Shaping a minibinder against a Pedobacter DUF4397 protein

The target is a DUF4397 domain-containing protein from Pedobacter, possibly represented here by just one of its domains. The binding site spans several beta strands and their neighboring loops, and mixes charged, polar and hydrophobic side chains.

Target sequence: MVTLKVTINGGIAPLPVKIYVDNLASTNDFRFTRDESFEEPLNLQPGKYSIMVGGKNPENGNTDVSLTGEFIDGPEPQSSFNRSTPVFSVLFFIEV

Starting binder, 79 residues: GEVLRRIRRAYFYIDFLRDFYGDDEELKDLEEVFIKIAERFSLTTIITIFSGLMEVVERNPGVTVKELRQLAEELAAEA

Computed backbone of the complex, before any changes:
Amino acid sequence: MVTLKVTINGGIAPLPVKIYVDNLASTNDFRFTRDESFEEPLNLQPGKYSIMVGGKNPENGNTDVSLTGEFIDGPEPQSSFNRSTPVFSVLFFIEV
Amino acid sequence: GEVLRRIRRAYFYIDFLRDFYGDDEELKDLEEVFIKIAERFSLTTIITIFSGLMEVVERNPGVTVKELRQLAEELAAEA
Repeated sequence: MVTLKVTINGGIAPLPVKIYVDNLASTNDFRFTRDESFEEPLNLQPGKYSIMVGGKNPENGNTDVSLTGEFIDGPEPQSSFNRSTPVFSVLFFIEV
Repeated sequence: GEVLRRIRRAYFYIDFLRDFYGDDEELKDLEEVFIKIAERFSLTTIITIFSGLMEVVERNPGVTVKELRQLAEELAAEA
């Protein structure tokens, strides 16, 4: 079980948070959006993935992004980020 | 196949940029460049290029779509 958690602090995000999950060894990928903070269980078949999370912070806000669960390898470069830039993007590489 | 997956990845970034920049006519040109990159290079290479462009947007919120297109072309030429 892998869980993606996104916490938007300091207001309402002006754009939906966009998530892209890409299986690096197959054509299996998917994407979704969320309008607010969320915690999303990801039911991933065994394999290697990249997970991209992009968004826009509320004015003077920040966003926490974390990926937790049982990994064979990763998350690379790290399991959690905090971004206070107006636009943010974070990338995880994992093996499950 | 693999080319289709790379193109879907490029559209993810284009959709994100379209939401951010809105009604910018240069987005069509940027989209064309992203698709050419996705068709030409491996998944790893396109992730590197597109992530680099996202870092530029993150660090430089005033960067224009035209400037991003020019940078994408430069990065592709170096790849």

The binder meets the site with two helices. Helix 1 runs past the target's Asp29, Asp22, Tyr20 and Lys18, while helix 3 lies along the target's stretch from Arg83 to Phe93. All structures and outcomes here are computed predictions, not measurements. Each step mutates the working design, meaning the best one so far, and is compared with it.

We begin with F16S. The binder's Phe16, on helix 1, rests against the target's Lys18, Gly54, Gly55 and Val87. The variant ranks lower, and no reliable binding pose emerges. Glycines leave backbone exposed for a partner to cover, and serine is probably too small and polar to do that.

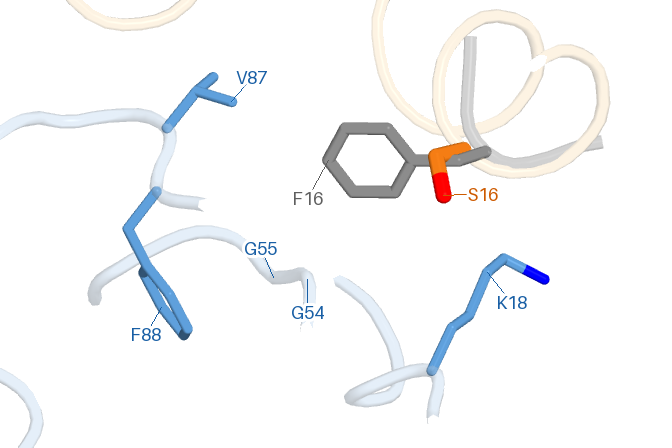
F16S laid onto the earlier design's pose near target Lys18, Gly54, Gly55 and Val87, with the old side chain gray, the new one orange and target residues blue. Each close-up shows one of several predicted models, with close polar atoms joined by dashes; the discussion ignores those that don't recur across predictions.

The second step is E2L/R5D/R9H, all on helix 1. The binder's Glu2 only grazes target Thr27. Its Arg5 contacts that threonine and hydrogen-bonds to the backbone of target Asn23 and Ser26, while its Arg9 lies against target Tyr20, forms a salt bridge with Asp22 and hydrogen-bonds to Ser50. This combination ranks lower, and its placement is uncertain. Trading away two arginines beside an acidic patch is a plausible cause, though the three mutations cannot be separated.

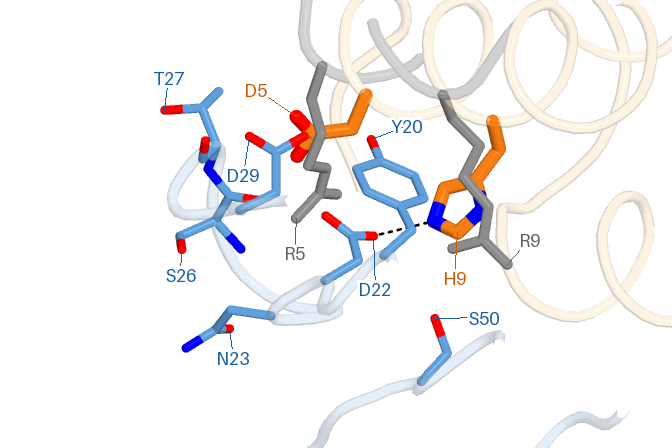
R5D and R9H near target Tyr20, Asp22, Asn23, Ser26 and Thr27.

On helix 3, E58F replaces a binder glutamate that forms a salt bridge with target Arg83, hydrogen-bonds to Thr85 and touches Val87 and Phe88. The result ranks far lower, with no dependable pose. Phenylalanine can supply neither the charge nor the hydrogen bond, which suggests that these polar interactions help locate the helix.

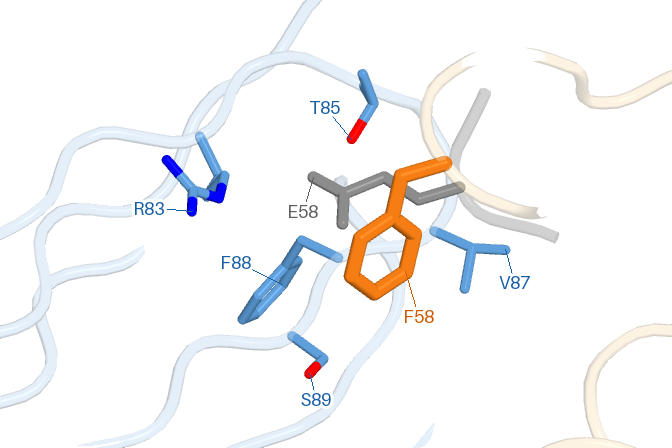
E58F near target Arg83, Thr85, Val87 and Phe88.

R5N changes only the binder arginine that reaches the target's Asn23, Ser26 and Thr27. It ranks lower. Asparagine finds a hydrogen bond to target Asp22 but gives up the original contacts. Arginine's length and charge probably suit this loop better.

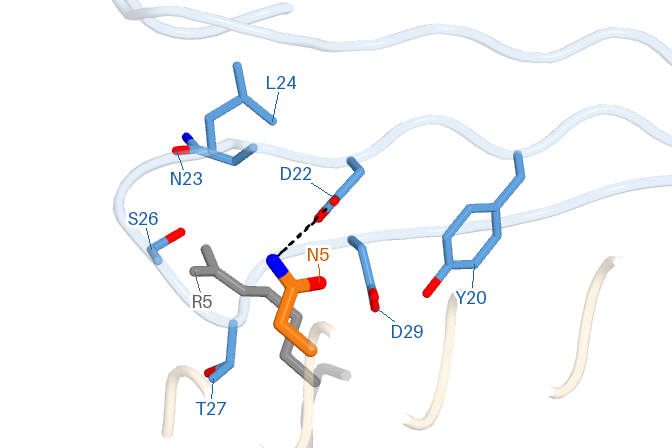
R5N near target Asp22, Asn23, Ser26 and Thr27.

Farther along helix 1, F20D alters the binder's Phe20, which sits against target Lys56 and Val87. The aspartate version ranks lower. It forms a salt bridge with that lysine, but the valine contact disappears, as do contacts from other binder residues to target Leu15 and Ile19. An exposed ion pair seems poor compensation for hydrophobic packing.

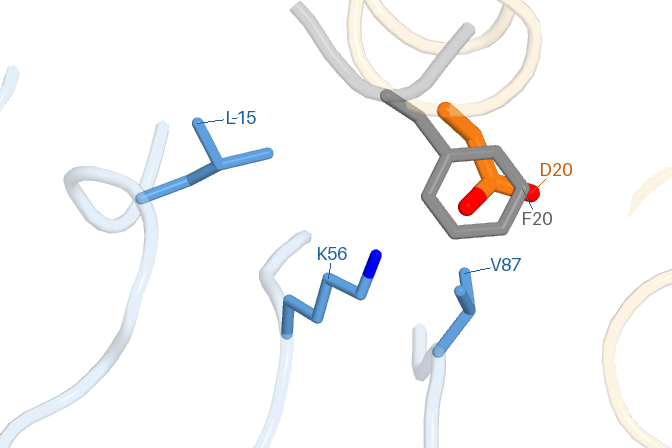
F20D near target Leu15, Lys56 and Val87.

Next comes R8K/F12N/M54I. The binder's Arg8 pairs with target Asp29 and hydrogen-bonds to the Thr27 backbone. Its Phe12 covers target Lys18, Ile19, Tyr20, Arg31 and Met52, and its Met54, on helix 3, touches target Ser89. Together the mutations rank lower. Lysine keeps the salt bridge without the backbone bond, and isoleucine hardly reaches the serine. The binder's Asn12 touches target Tyr20 and bonds to Asp22, while binder Asp15 engages target Lys18 and Tyr20. Binder Arg5 loses its backbone bonds. With so much shifting, no single mutation can be blamed.

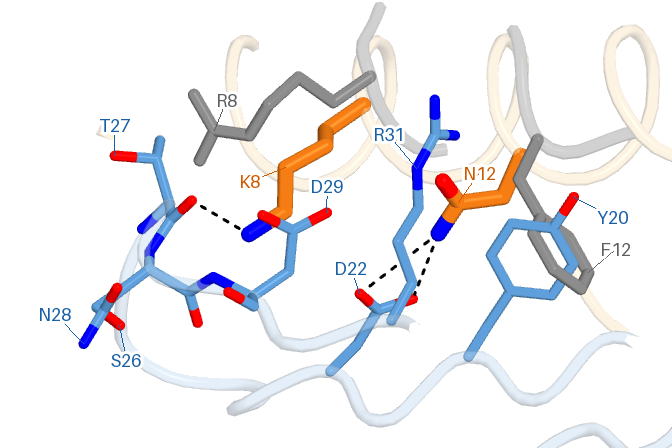
F12N and R8K near target Tyr20, Asp22, Thr27, Asp29 and Arg31.

F12H changes the binder's Phe12 alone, the ring spread across target Lys18, Ile19, Tyr20, Arg31 and Met52. The design ranks lower. Histidine retains the tyrosine contact and hydrogen-bonds to target Asp22, and binder Asp15 again engages target Lys18 and Tyr20. In this background, the new polar bonds apparently fail to repay the lost packing and the loosened contacts of binder Arg5 and Arg9.

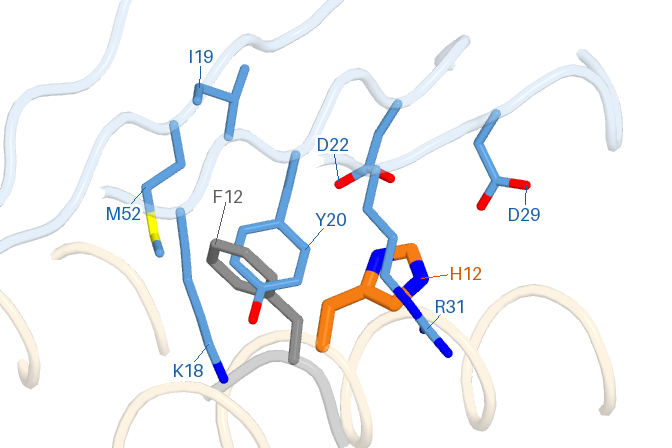
F12H near target Lys18, Tyr20, Asp22, Arg31 and Met52.

With D15M we turn to the binder's Asp15, which in the working design only brushes target Lys18. Methionine ranks lower. It makes no lasting contact, and binder Phe12 loses touch with target Ile19. The contacts explain little, although a negative charge near the lysine may help even at a distance.

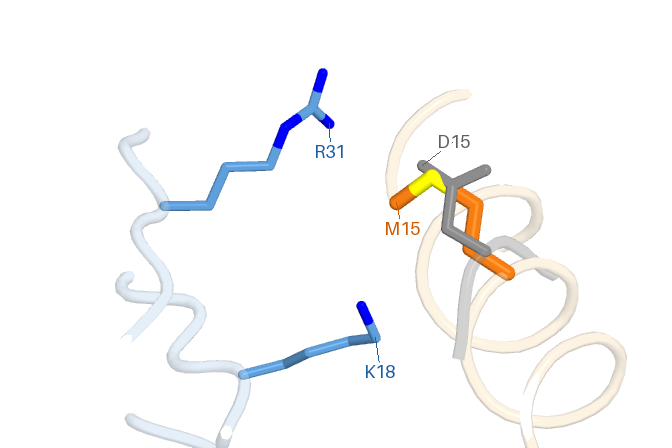
D15M near target Lys18 and Arg31.

F16I returns to the binder phenylalanine lying over target Lys18, Gly54, Gly55 and Val87. This variant ranks higher and becomes the working design. Of those partners, isoleucine keeps only Gly54, but binder Phe12 now reaches target Val53 and binder Asp15 settles against target Lys18. Contacts with target Leu24 and Thr27 are lost elsewhere. A more compact hydrophobic side chain may let the helix seat differently while still providing the cover that serine could not.

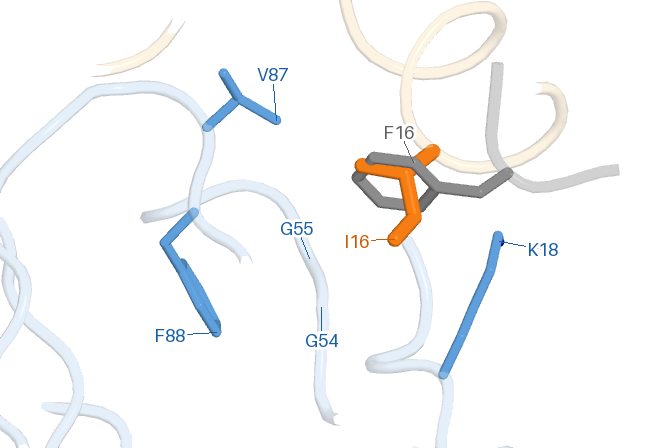
F16I near target Lys18, Gly54, Gly55 and Val87.

On this background, the step is F12N. The binder's Phe12 now contacts target Lys18, Ile19, Tyr20, Met52 and Val53. The mutation ranks higher and is carried forward. Asparagine stays against Tyr20 and hydrogen-bonds to both target Asp22 and Arg31, as an amide can by donating and accepting at once. Binder Asp15 gains a salt bridge to target Lys18 and a hydrogen bond to Tyr20. The earlier asparagine and histidine variants, both made alongside binder Phe16, lacked the Arg31 bond, so the benefit probably depends on completing this network and on the neighboring residues.

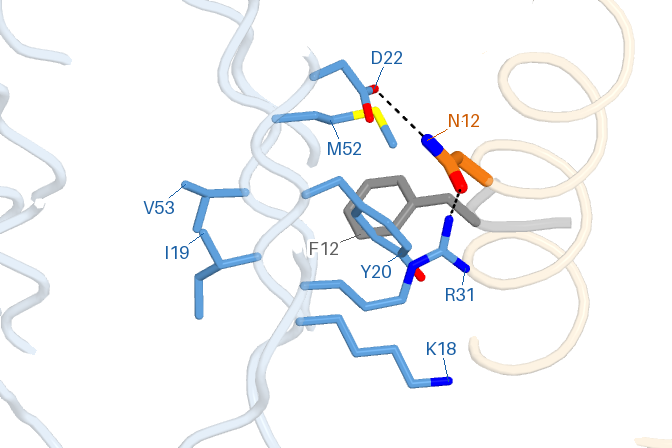
F12N near target Tyr20, Asp22, Arg31 and Met52.

F20K acts on the binder's Phe20, which at this point leans on target Val87 and Phe88. It ranks far lower, and the complex has no trustworthy pose. Lysine likely fits badly because it brings charge to a hydrophobic patch, close to the target's own Lys56.

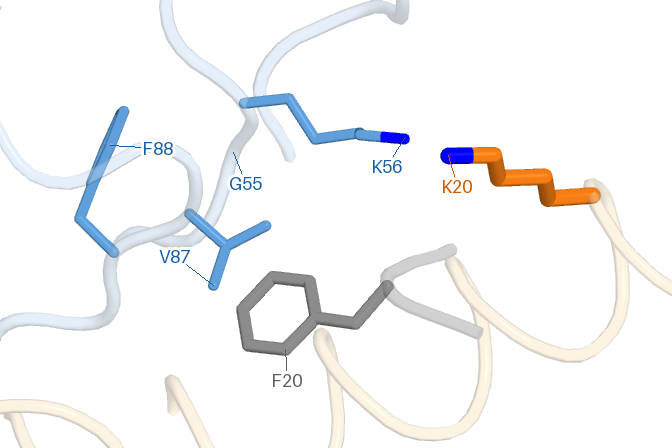
F20K laid onto the earlier design's pose near target Lys56, Val87 and Phe88.

F20S puts a small, neutral residue in place of the same binder ring over target Val87 and Phe88. This too ranks far lower. Serine scarcely reaches the valine, and the salt bridge from binder Asp15 to target Lys18 is lost. Since acidic, basic and neutral polar replacements all fall short, the missing hydrophobic bulk is the likeliest common cause.

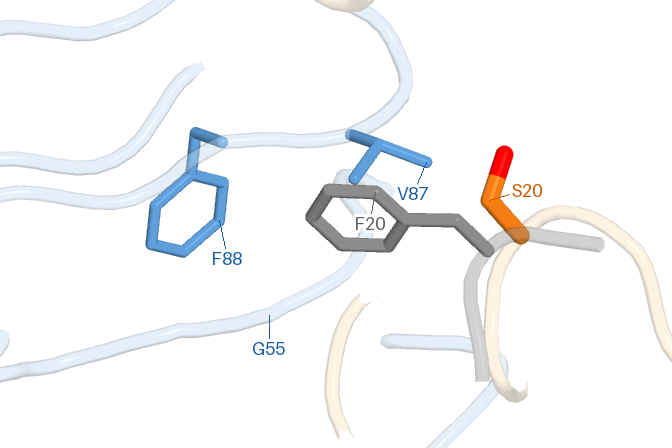
F20S near target Gly55, Val87 and Phe88.

R9Q/N12W/I47V involves both contact helices. The binder's Arg9 now forms salt bridges with target Asp22 and Asp29 and bonds to the Asn23 backbone. Its Asn12 links target Asp22 and Arg31, and its Ile47 touches target Phe93. The trio ranks far lower. Glutamine moves to target Met52, valine moves to target Leu91, and tryptophan spreads across target Lys18, Tyr20 and Met52 through Gly54. Binder Asp15 loses its salt bridge and hydrogen bond. Dismantling the polar network probably outweighs the added packing, though no mutation is tested separately.

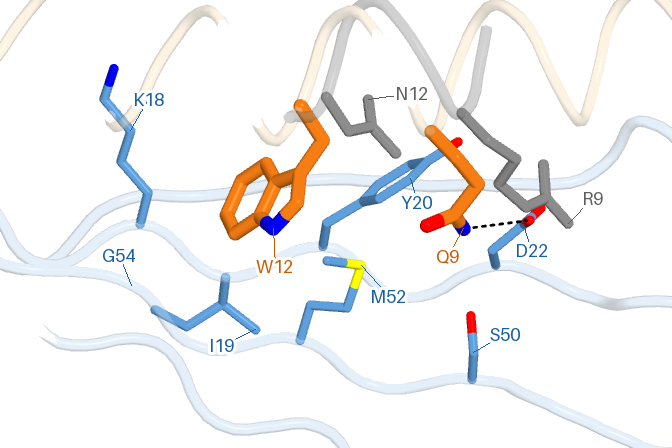
N12W and R9Q near target Lys18, Tyr20, Asp22, Met52 and Gly54.

L43F enlarges a binder leucine on helix 3 that only skims target Leu24. The ranking is about the same, so the working design keeps leucine. The ring contacts both target Leu24 and Phe93, but extra packing at this edge of the site seems to add little.

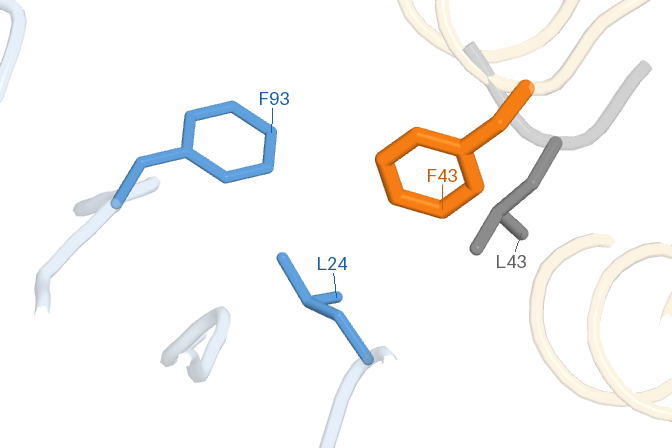
L43F near target Leu24 and Phe93.

Now consider F34L/T44E/S51Q. The binder's Phe34, on helix 2, and Thr44, on helix 3, have no persistent target contact, and its Ser51 just grazes target Leu91. The combination ranks higher, and all three mutations enter the working design. Glutamine lies against Leu91, presumably thanks to its longer side chain, while the other two positions still make no regular contact. That packing may contribute, but so may effects on the binder's own fold or charge.

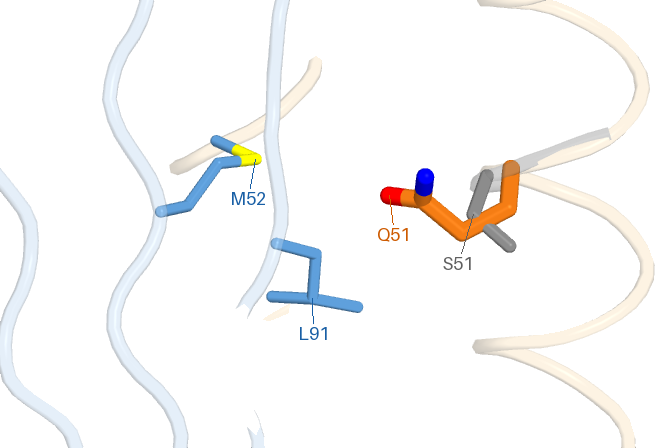
S51Q near target Met52 and Leu91.

The following step is L4R/M54V/E58G. The binder's Leu4 has no regular partner, and its Met54 is now barely in reach of target Ser89. Its Glu58 pairs with target Arg83, rests on Phe88 and hydrogen-bonds to both the side chain and backbone of Ser89. The variant ranks far lower. Arginine brushes target Thr27, valine contacts target Phe88 and Ser89, and glycine only skims target Thr85 through Val87. The lost glutamate bonds are a natural suspect, but this step alone cannot establish that.

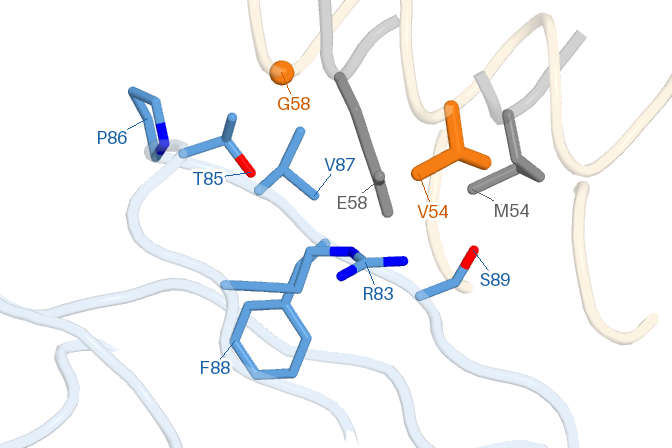
E58G and M54V near target Arg83, Thr85, Phe88 and Ser89.

L4R by itself replaces the binder leucine that makes no sustained target contact. It ranks level with the working design and is not kept. Arginine finds no steady partner either, so the position appears to lie outside the interface.

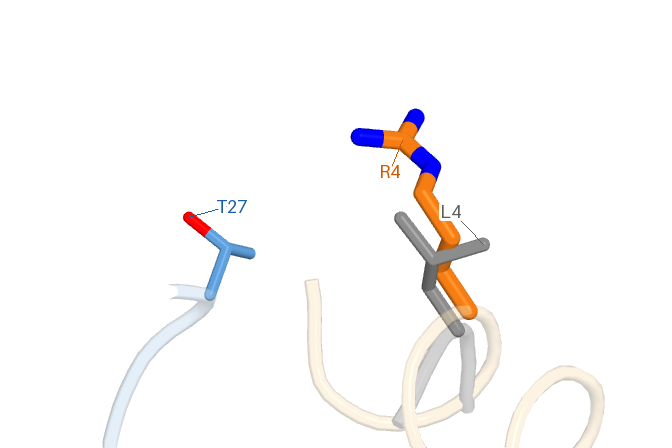
L4R near target Thr27.

E58G by itself removes the binder side chain that engages target Arg83, Phe88 and Ser89. It ranks far lower, so this mutation is enough to produce a large drop. Glycine makes only glancing contacts, and binder Asp15, Ile16 and Asp19 all lose packing against target Lys18. Glycine can also weaken a helix, but the similar result with phenylalanine points to the carboxylate as an anchor.

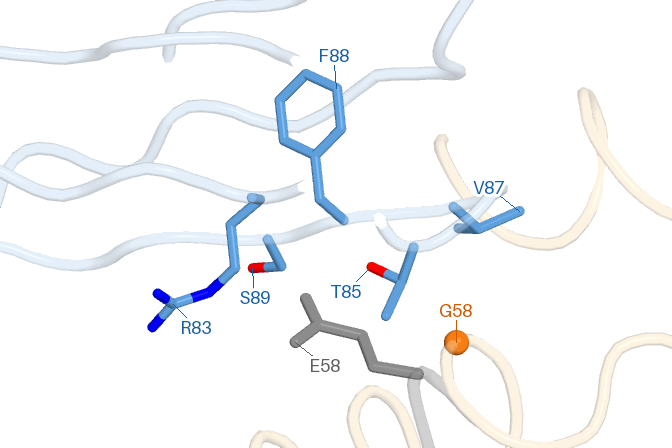
E58G near target Arg83, Phe88 and Ser89.

N12D/I16V/D19S changes the middle of helix 1. The binder's Asn12 bonds to target Asp22 and Arg31, its Ile16 touches target Lys18 and Gly54, and its Asp19 contacts target Leu15 and pairs with Lys18. The set ranks far lower. Aspartate forms a salt bridge with Arg31 but sits close to the like-charged Asp22. Valine contacts target Tyr20 instead of its former partners, and serine touches Lys18 with no salt bridge. Repulsion and a weaker hold on the lysine may both contribute, in unknown shares.

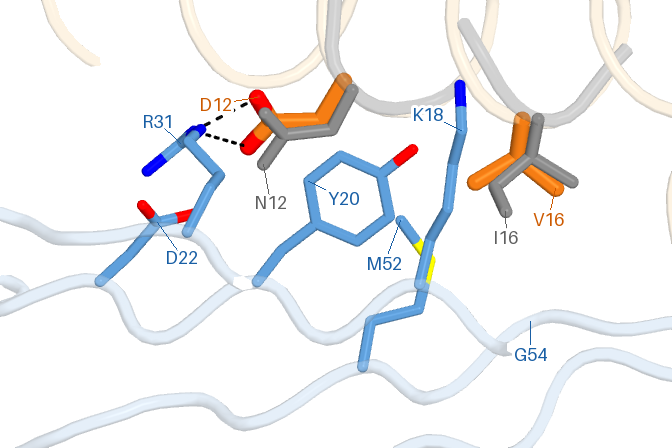
N12D and I16V near target Lys18, Tyr20, Asp22, Arg31 and Gly54.

The best design overall carries F12N/F16I/F34L/T44E/S51Q. It ranks far higher than the start, and its interface is predicted with confidence.

Final binder: GEVLRRIRRAYNYIDILRDFYGDDEELKDLEEVLIKIAERFSLETIITIFQGLMEVVERNPGVTVKELRQLAEELAAEA

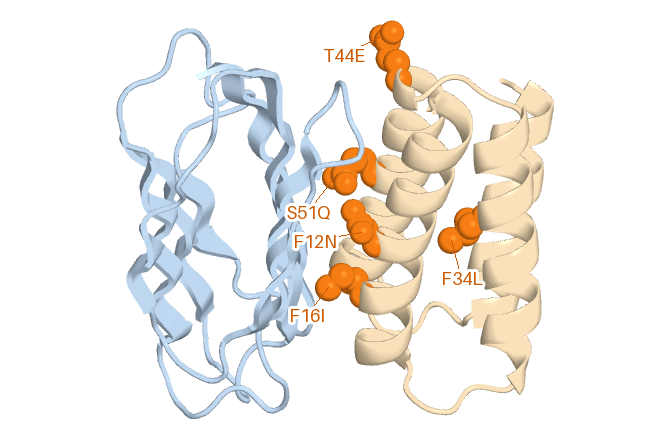
The whole final complex, with the target pale blue, the binder pale orange and side chains that differ from the start as orange spheres.

On helix 1, the predictions favor arginines at binder positions 5, 8 and 9, facing the target's surface from Asp22 to Asp29, although only position 5 was tested alone. They favor a compact hydrophobic isoleucine at binder position 16 over target Gly54 and, with that in place, a neutral asparagine at position 12 linking target Asp22 and Arg31. Aspartates at binder positions 15 and 19 complement target Lys18, and binder position 20 does best with phenylalanine against target Val87 and Phe88.

On helix 3, the clearest predicted need is glutamate at binder position 58, meeting target Arg83 and Ser89. Binder Ile47 and Gln51 add packing against target Phe93 and Leu91, with their individual value untested. The predictions argue against polar replacements at binder position 20, serine at 16, and removal of the charge at 5, 15 or 58, and they give no reason to add bulk at the edge of the site merely to gain contact.